# Fitting a nanobody to a Ralstonia copper-binding protein

How can a binder grip helices whose surface is largely alanine and glycine? This site on a four-helix bundle copper-binding protein from Ralstonia mixes those small residues with a phenylalanine, a few branched hydrophobic side chains and several charged ones.

Target sequence: MPFARDSRSSPAGATNARSSDRFLECAQECERLALSVRVPPRIAAVARECSHFCYMAAALPGVETEHSSYFIYRSCMEHCAGLAFACAGLSGAAQCAELCCECEALCHERCGRAAL

Starting nanobody: QVQLQESGGGLVQPGGSLRLSCAASGFTFSDYNMGWVRQAPGEGREWVSAINWLFGFTYYADSVKGRFTIARDNVKNTLYLLMDSLKSDDTAVYYCARLKGKSTFGADDADYWGQGTQVTVSS

The two are predicted to dock like this:
């Protein structure tokens, strides 16, 4: 049977664009949280670091297996997980928690491909 | 074999204090979020408190906030719950739980439980 080719963007390209959008949204939300005067200083510090790693993850092509990509995804994963945990106890932080959970899952998947 | 063994429960008067301990074995304790769940007779399970594995962020149910303190000792592989200003409503079996997720907790987030320790608060 002949298979029709999908004329939309390639799956890899579409996946990278969606992943970059999720990382960018998370980074921006983490920045917003980090600047809030109502957020405890320890949580704000982690949010600032989380934002930094999310921006770096957004710049990665998503199929890279280099050691530097592993460090970025692992750091992003760990900060997103910790921040989502902290957000569960903060009013007005539900969007940050949701985006962090999604980005943590994306980072976890990519760390698994790059590491044993 | 993952094992979680609670201790430190007992009978205490209202306003009293207890310290619960949970000895963990069979897994890398320091890699997991851990928590305490309680169940009163005839009631569903309630998350009491949890602690993040990496940054040490803590969660407390509103009913225990300010009275209970969760702590972990990654050298001794032990989870603690310090309970102050105990009320009759705190009477329950308390379970140590290992959370399977890194970022979330709730009824679906634990994959191993201890046998539980009874806490009874009565005058």
């Amino acid at each position: 049977m002949p298979f029709a080719r999908d004329s939309r963007s390639s799956p890899a390209g579409a996946t990278n664009a969606r992943s970059s959008d999720r990382f960018l949204e998370c980074a921006q939300e983490c920045e917003r949280l980090a600047l809030s005067v109502r957020v405890p200083p320890r949580i704000a510090a982690v949010a600032r670091e989380c934002s930094h790693f999310c921006y770096m993850a957004a710049a990665l092509p998503g199929v890279e297996t280099e050691h530097s990509s592993y460090f970025i995804y692992r750091s992003c994963m760990e900060h997103c997980a910790g921040l989502a945990f902290a957000c569960a106890g903060l009013s007005g932080a539900a969007q940050c928690a949701e985006l962090c959970c999604e980005c943590e899952a994306l980072c976890h998947e990519r760390c698994g491909r790059a590491a044993l | 074999q993952v094992q979680l063994q609670e201790s430190g429960g007992g009978l205490v008067q209202p306003g009293g204090s207890l310290r619960l301990s949970c000895a963990a074995s069979g897994f890398t304790f320091s890699d997991y979020n851990m928590g305490w769940v309680r169940q009163a007779p005839g009631e569903g399970r309630e998350w009491v408190s949890a602690i993040n594995w990496l940054f040490g962020f803590t969660y407390y149910a509103d009913s225990v906030k300010g009275r209970f303190t969760i702590a972990r000792d990654n050298v001794k592989n032990t989870l603690y719950l310090l309970m102050d200003s105990l009320k009759s409503d705190d009477t329950a079996v308390y379970y140590c739980a290992r959370l399977k997720g890194k970022s979330t907790f709730g009824a679906d987030d634990a994959d191993y439980w201890g046998q539980g320790t009874q806490v009874t608060v009565s005058s």

Numbering is sequential along each chain. The nanobody's binding loops, CDR1, CDR2 and CDR3, all begin in contact with target Phe85. All structures, and all verdicts on whether binding rises, falls or holds, are computed rather than measured. Each variant is made from the current lead and compared with it.

## 1. W53R + F55Y

Problem: In CDR2, Trp53 rests on target Glu78. Phe55 contacts target Val46, His79 and Gly82, and its backbone hydrogen-bonds to target Arg42. What do arginine and tyrosine do here?

Solution: They bring a large predicted loss, with no reliable binding pose. Added polarity may disturb the packing, though either substitution could be responsible.

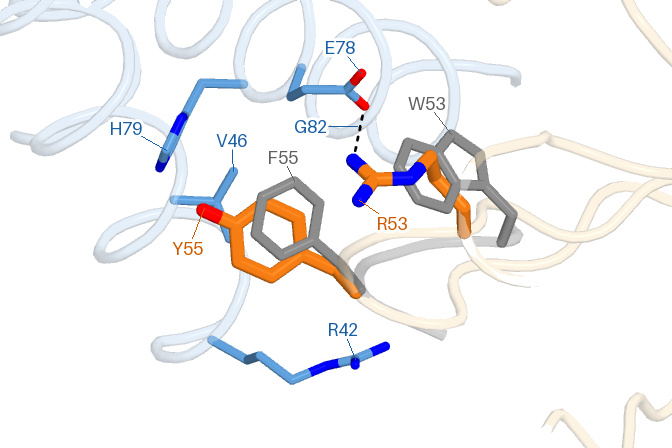
W53R + F55Y, with old side chains gray, new ones orange, and target Arg42, Val46, Glu78, His79 and Gly82 blue. Dashes in these pictures mark polar contacts in a single prediction; only those that persist from model to model count as bonds in the text.

## 2. F105Y

Problem: Phe105 in CDR3 lies against target Phe85 and Ala88. What follows from adding a hydroxyl?

Solution: The predicted loss is large, and the nanobody's placement becomes uncertain. The hydroxyl may be costly to bury against these nonpolar residues.

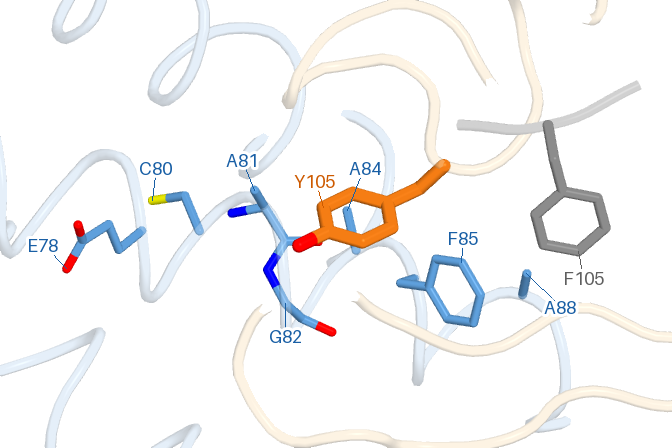
F105Y overlaid on the lead's pose, near target Ala84, Phe85 and Ala88.

## 3. N52V + L54K

Problem: In CDR2, Asn52 touches target Phe85, and Leu54 touches target Glu78. How do valine and lysine compare?

Solution: A large predicted loss follows, without a dependable pose. Valine's branching may fit poorly, or lysine may sacrifice leucine's packing despite the nearby opposite charge.

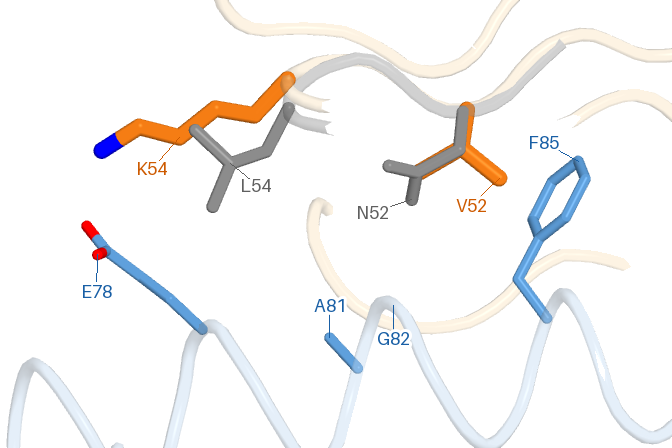
N52V + L54K overlaid on the lead's pose, near target Glu78 and Phe85.

## 4. N52H

Problem: What if Asn52, beside target Phe85, becomes histidine?

Solution: This gives a predicted gain and becomes the current lead. His52 keeps the contact with target Phe85 and also reaches Gly82. Its flat ring probably covers surface left open by glycine's lack of a side chain.

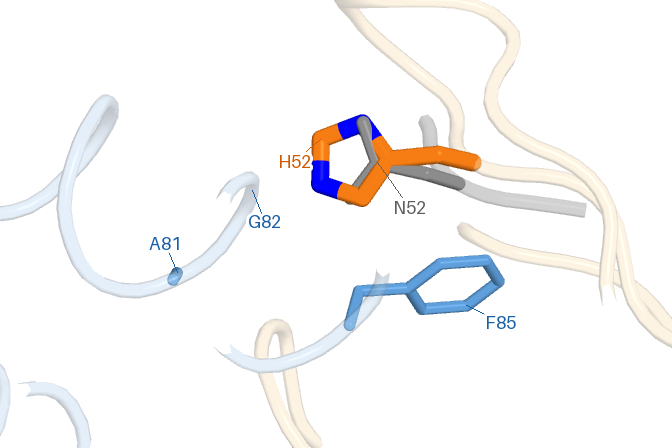
N52H with target Ala81, Gly82 and Phe85.

## 5. D108E + A110V

Problem: Neither Asp108 nor Ala110 in CDR3 consistently touches the target. Does enlarging both matter?

Solution: The pair yields a predicted gain and is carried forward. Neither new residue makes a lasting contact, so contacts do not explain the result.

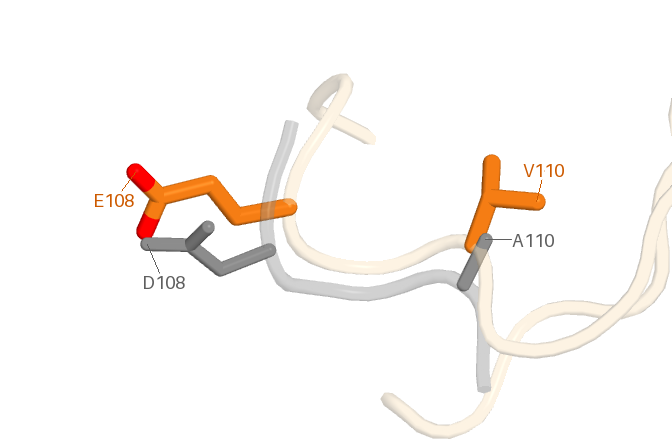
D108E + A110V, with no target residue close enough to draw.

## 6. F57N + F105V

Problem: Phe57 in CDR2 spans target Arg42, Ile43, Val46, Gly82, Phe85 and Ala86, while Phe105 meets target Phe85 and Ala88. How do smaller side chains fare?

Solution: They cause a large predicted loss, and no trustworthy pose emerges. Removing both rings probably strips away hydrophobic packing, though their shares cannot be separated.

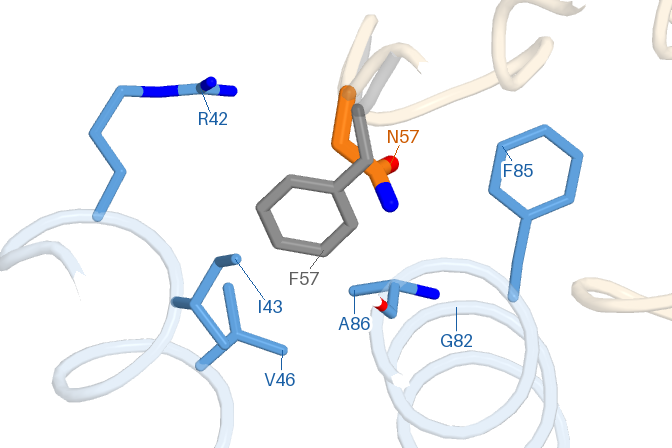
F57N overlaid on the lead's pose, near target Arg42, Ile43, Val46 and Phe85.

## 7. F105Y

Problem: Phe105 still contacts target Phe85 and Ala88. How does tyrosine behave in the updated lead?

Solution: Again there is a large predicted loss. This time Tyr105 is modelled with both contacts intact, suggesting that the hydroxyl carries a cost even when the ring finds its partners.

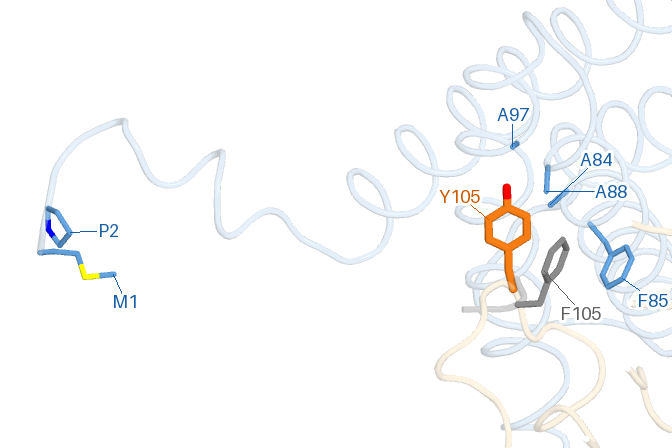
F105Y with target Met1, Pro2, Phe85 and Ala88.

## 8. I51V + F105M

Problem: Ile51 in CDR2 grazes target Phe85, and Phe105 leans on target Phe85 and Ala88. What happens with two different nonpolar residues?

Solution: The result is a large predicted loss. Val51 remains marginal, Met105 keeps target Phe85 but loses Ala88, and a hydrogen bond between the backbones of binder Ser103 and target Phe85 disappears. Flexible methionine may support CDR3 less well than a ring, although I51V could contribute.

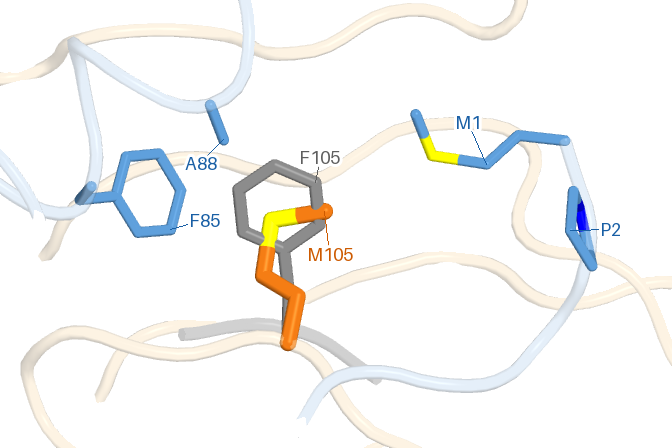
F105M with target Met1, Pro2, Phe85 and Ala88.

## 9. L99I + G101S

Problem: Leu99 and Gly101 in CDR3 lack persistent target contacts. What do isoleucine and serine change?

Solution: A predicted gain makes this the current lead. Neither residue acquires a regular target partner. Both restrict the backbone more than their predecessors and might steady the loop, but the contacts offer no explanation.

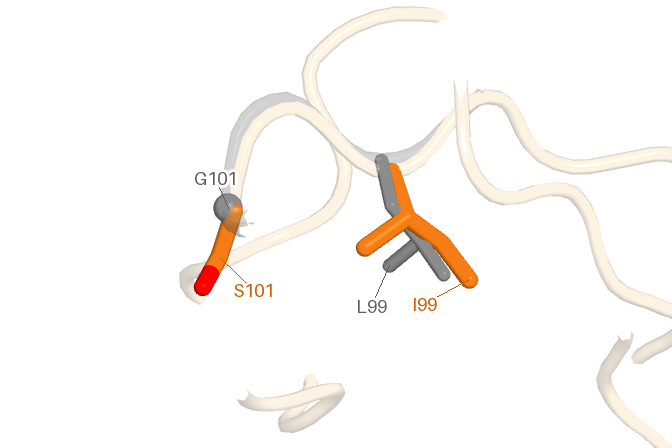
L99I + G101S, with no target residue close enough to draw.

## 10. F57N + Y59W

Problem: Phe57 covers the patch around target Ile43, Val46 and Ala86, while Tyr59 in CDR2 touches target Ala88. What comes of shrinking one and enlarging the other?

Solution: The trade brings a large predicted loss, and the pose shifts. Trp59 contacts target Phe85 and Ala88, hydrogen-bonding to the latter's backbone, but Asn57 only skims the surface. Binder His52 and Phe55 reach target Ala81, yet Phe55 loses its hydrogen bond to target Arg42, and binder Leu54 leaves target Glu78. The new contacts apparently cannot replace the old arrangement.

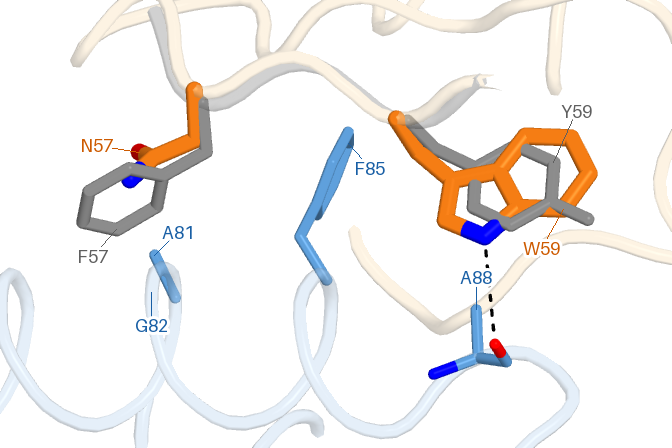
F57N + Y59W, with the old binder overlaid on the new pose, near target Ala81, Gly82, Phe85 and Ala88.

## 11. N33Y + K102R

Problem: Asn33 in CDR1 sits against target Phe85, and Lys102 in CDR3 brushes target Ala81, Gly82, Phe85 and Glu104. What does extra bulk do?

Solution: It produces a large predicted loss and leaves the pose unresolved. Tyrosine may crowd target Phe85, though arginine's effect is not isolated.

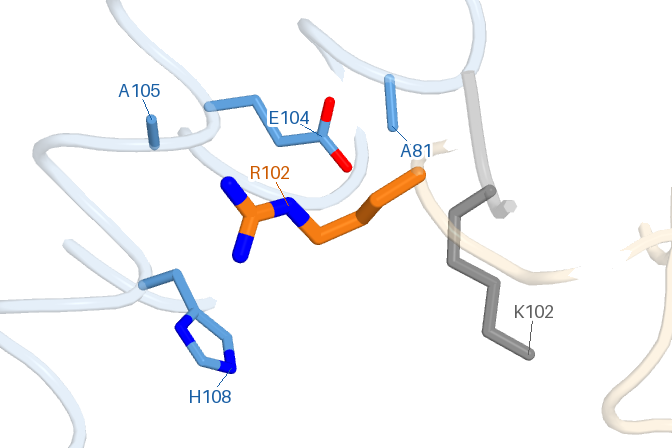
K102R overlaid on the lead's pose, near target Ala81, Glu104, Ala105 and His108.

## 12. A50T + Y59S

Problem: In CDR2, Ala50 meets target Phe85, and Tyr59 meets target Ala88. How do small hydroxyl-bearing residues compare?

Solution: The variant suffers a large predicted loss and cannot be placed reliably. Threonine may crowd target Phe85, or serine may be too short to reach Ala88.

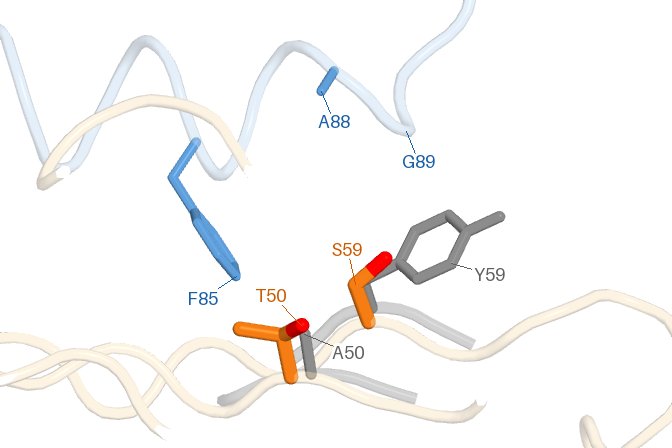
A50T + Y59S with target Phe85, Ala88 and Gly89.

## 13. H52N + G56D

Problem: His52 contacts target Gly82 and Phe85, while Gly56 in CDR2 lightly touches target Arg42. What if asparagine returns alongside a new aspartate?

Solution: Predicted binding is essentially unchanged, so the current lead stays. Asn52 keeps only target Phe85, and Asp56 just grazes target Arg42. Since histidine earlier beat asparagine, aspartate may compensate, perhaps through charge attraction.

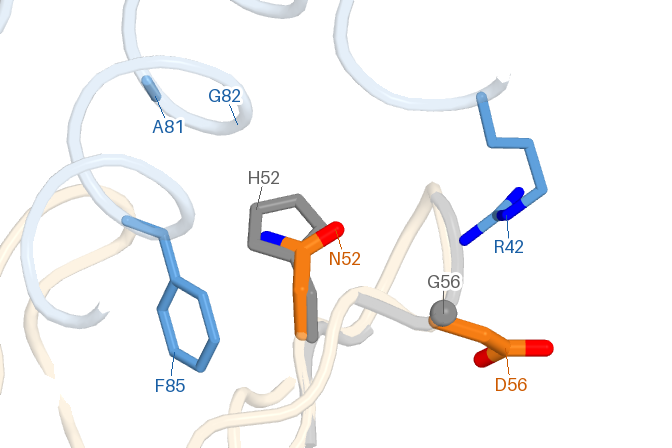
H52N + G56D with target Arg42, Ala81, Gly82 and Phe85.

## 14. H52R

Problem: How does arginine compare with His52 against target Gly82 and Phe85?

Solution: This substitution alone causes a large predicted loss, with no convincing pose. A long, charged side chain probably cannot settle into this close, uncharged space.

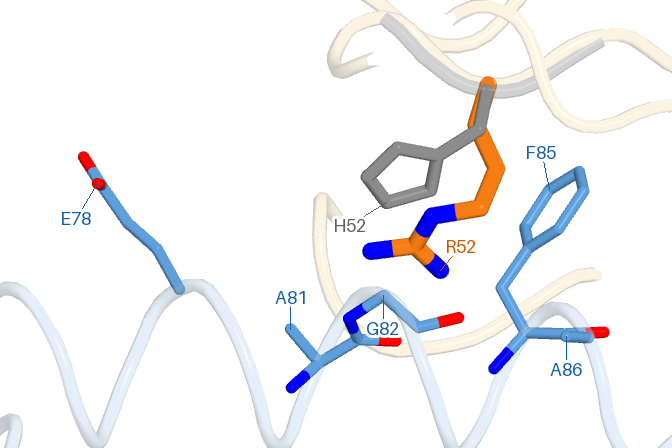
H52R overlaid on the lead's pose, near target Glu78, Gly82 and Phe85.

## 15. H52K

Problem: Lysine is slimmer than arginine. What happens when it replaces His52 beside target Gly82 and Phe85?

Solution: Another large predicted loss results, again with uncertain placement. The length and charge that both residues share are the likely obstacles.

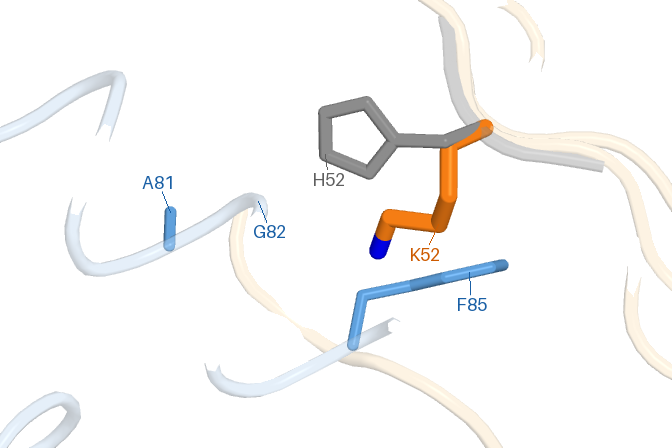
H52K overlaid on the lead's pose, near target Ala81, Gly82 and Phe85.

## 16. I51L + W53R

Problem: Ile51 grazes target Phe85, and Trp53 now only brushes target Glu78. What do leucine and arginine bring?

Solution: Together they give a large predicted loss. Both light contacts persist, but binder Asn33 loses target Phe85 and binder Phe105 loses target Ala88. Binder Tyr59 and Phe105 pick up target Phe3, and Tyr59 also meets target Phe85. One or both substituted positions may therefore help arrange the other interface residues.

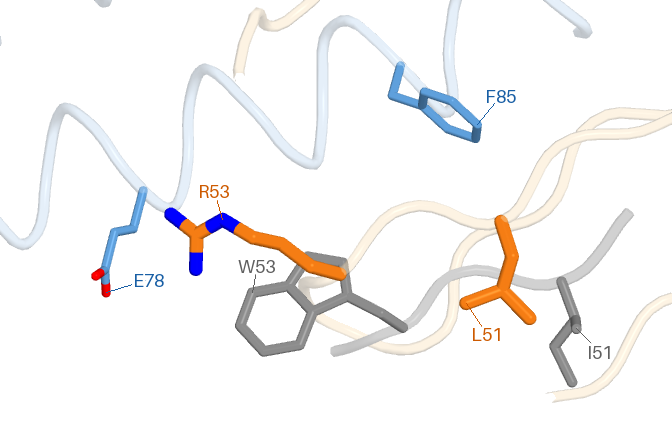
I51L + W53R with target Glu78 and Phe85.

## 17. H52F + F57Y

Problem: His52 and Phe57 share target Gly82 and Phe85, with Phe57 also reaching target Arg42, Ile43, Val46 and Ala86. How do related rings perform?

Solution: The predicted loss is large, and no pose is well supported. Phe52 may be too bulky, or the hydroxyl of Tyr57 may suit the largely nonpolar patch poorly.

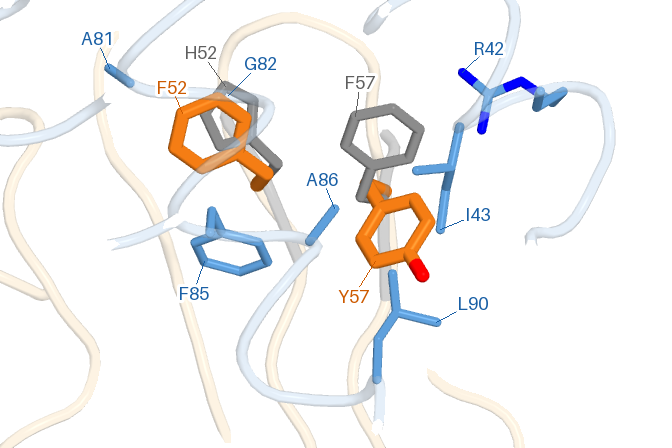
H52F + F57Y overlaid on the lead's pose, near target Arg42, Ile43, Gly82 and Phe85.

## 18. H52R + L54D

Problem: His52 rests on target Gly82 and Phe85, and Leu54 on target Glu78. What does a pair of opposite charges do?

Solution: It leads to a large predicted loss without a credible pose. H52R alone does likewise, so any repulsion between binder Asp54 and target Glu78 remains conjecture.

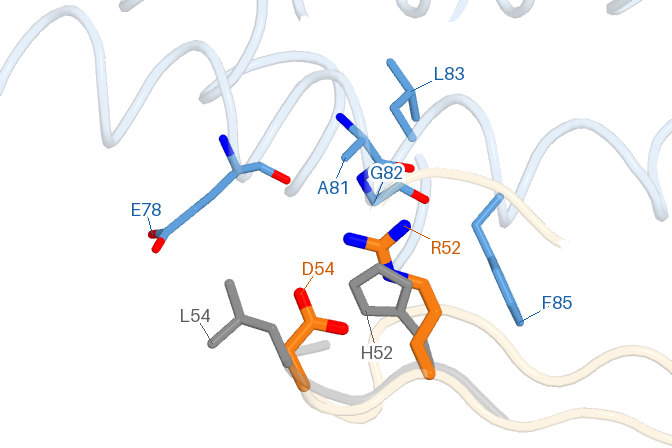
H52R + L54D overlaid on the lead's pose, near target Glu78, Gly82 and Phe85.

## The final design

The best design carries N52H + L99I + G101S + D108E + A110V. It shows a large predicted gain over the start and a confidently modelled interface.

Final nanobody: QVQLQESGGGLVQPGGSLRLSCAASGFTFSDYNMGWVRQAPGEGREWVSAIHWLFGFTYYADSVKGRFTIARDNVKNTLYLLMDSLKSDDTAVYYCARIKSKSTFGAEDVDYWGQGTQVTVSS

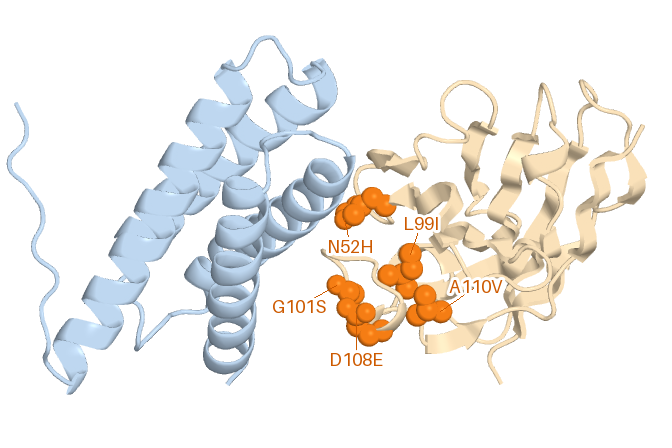
The final complex, with the target pale blue, the binder pale orange and side chains that differ from the start as orange spheres.

## What this target wants

The predictions favor a binder that surrounds target Phe85 with closely fitting, uncharged side chains. On the binder, Phe55 and Phe57 cover the surface around target Val46 and Gly82, Leu54 meets target Glu78, and Tyr59 and Phe105 cover target Ala88. Small Asn33 and Ala50 flank target Phe85, with histidine the preferred residue tried at binder position 52. Binder Ser103 adds hydrogen bonds to target Glu104 and the backbone of target Phe85.

The predictions also favor Ile99 with Ser101 and Glu108 with Val110 in CDR3, although neither pair makes sustained target contact.

They most clearly disfavor arginine or lysine at binder position 52 and tyrosine at 105. On the less direct evidence of paired substitutions, they also discourage removing the rings at 53, 57, 59 and 105, adding hydroxyls at 55 or 57, placing a charge at 54, and enlarging 33 or 50.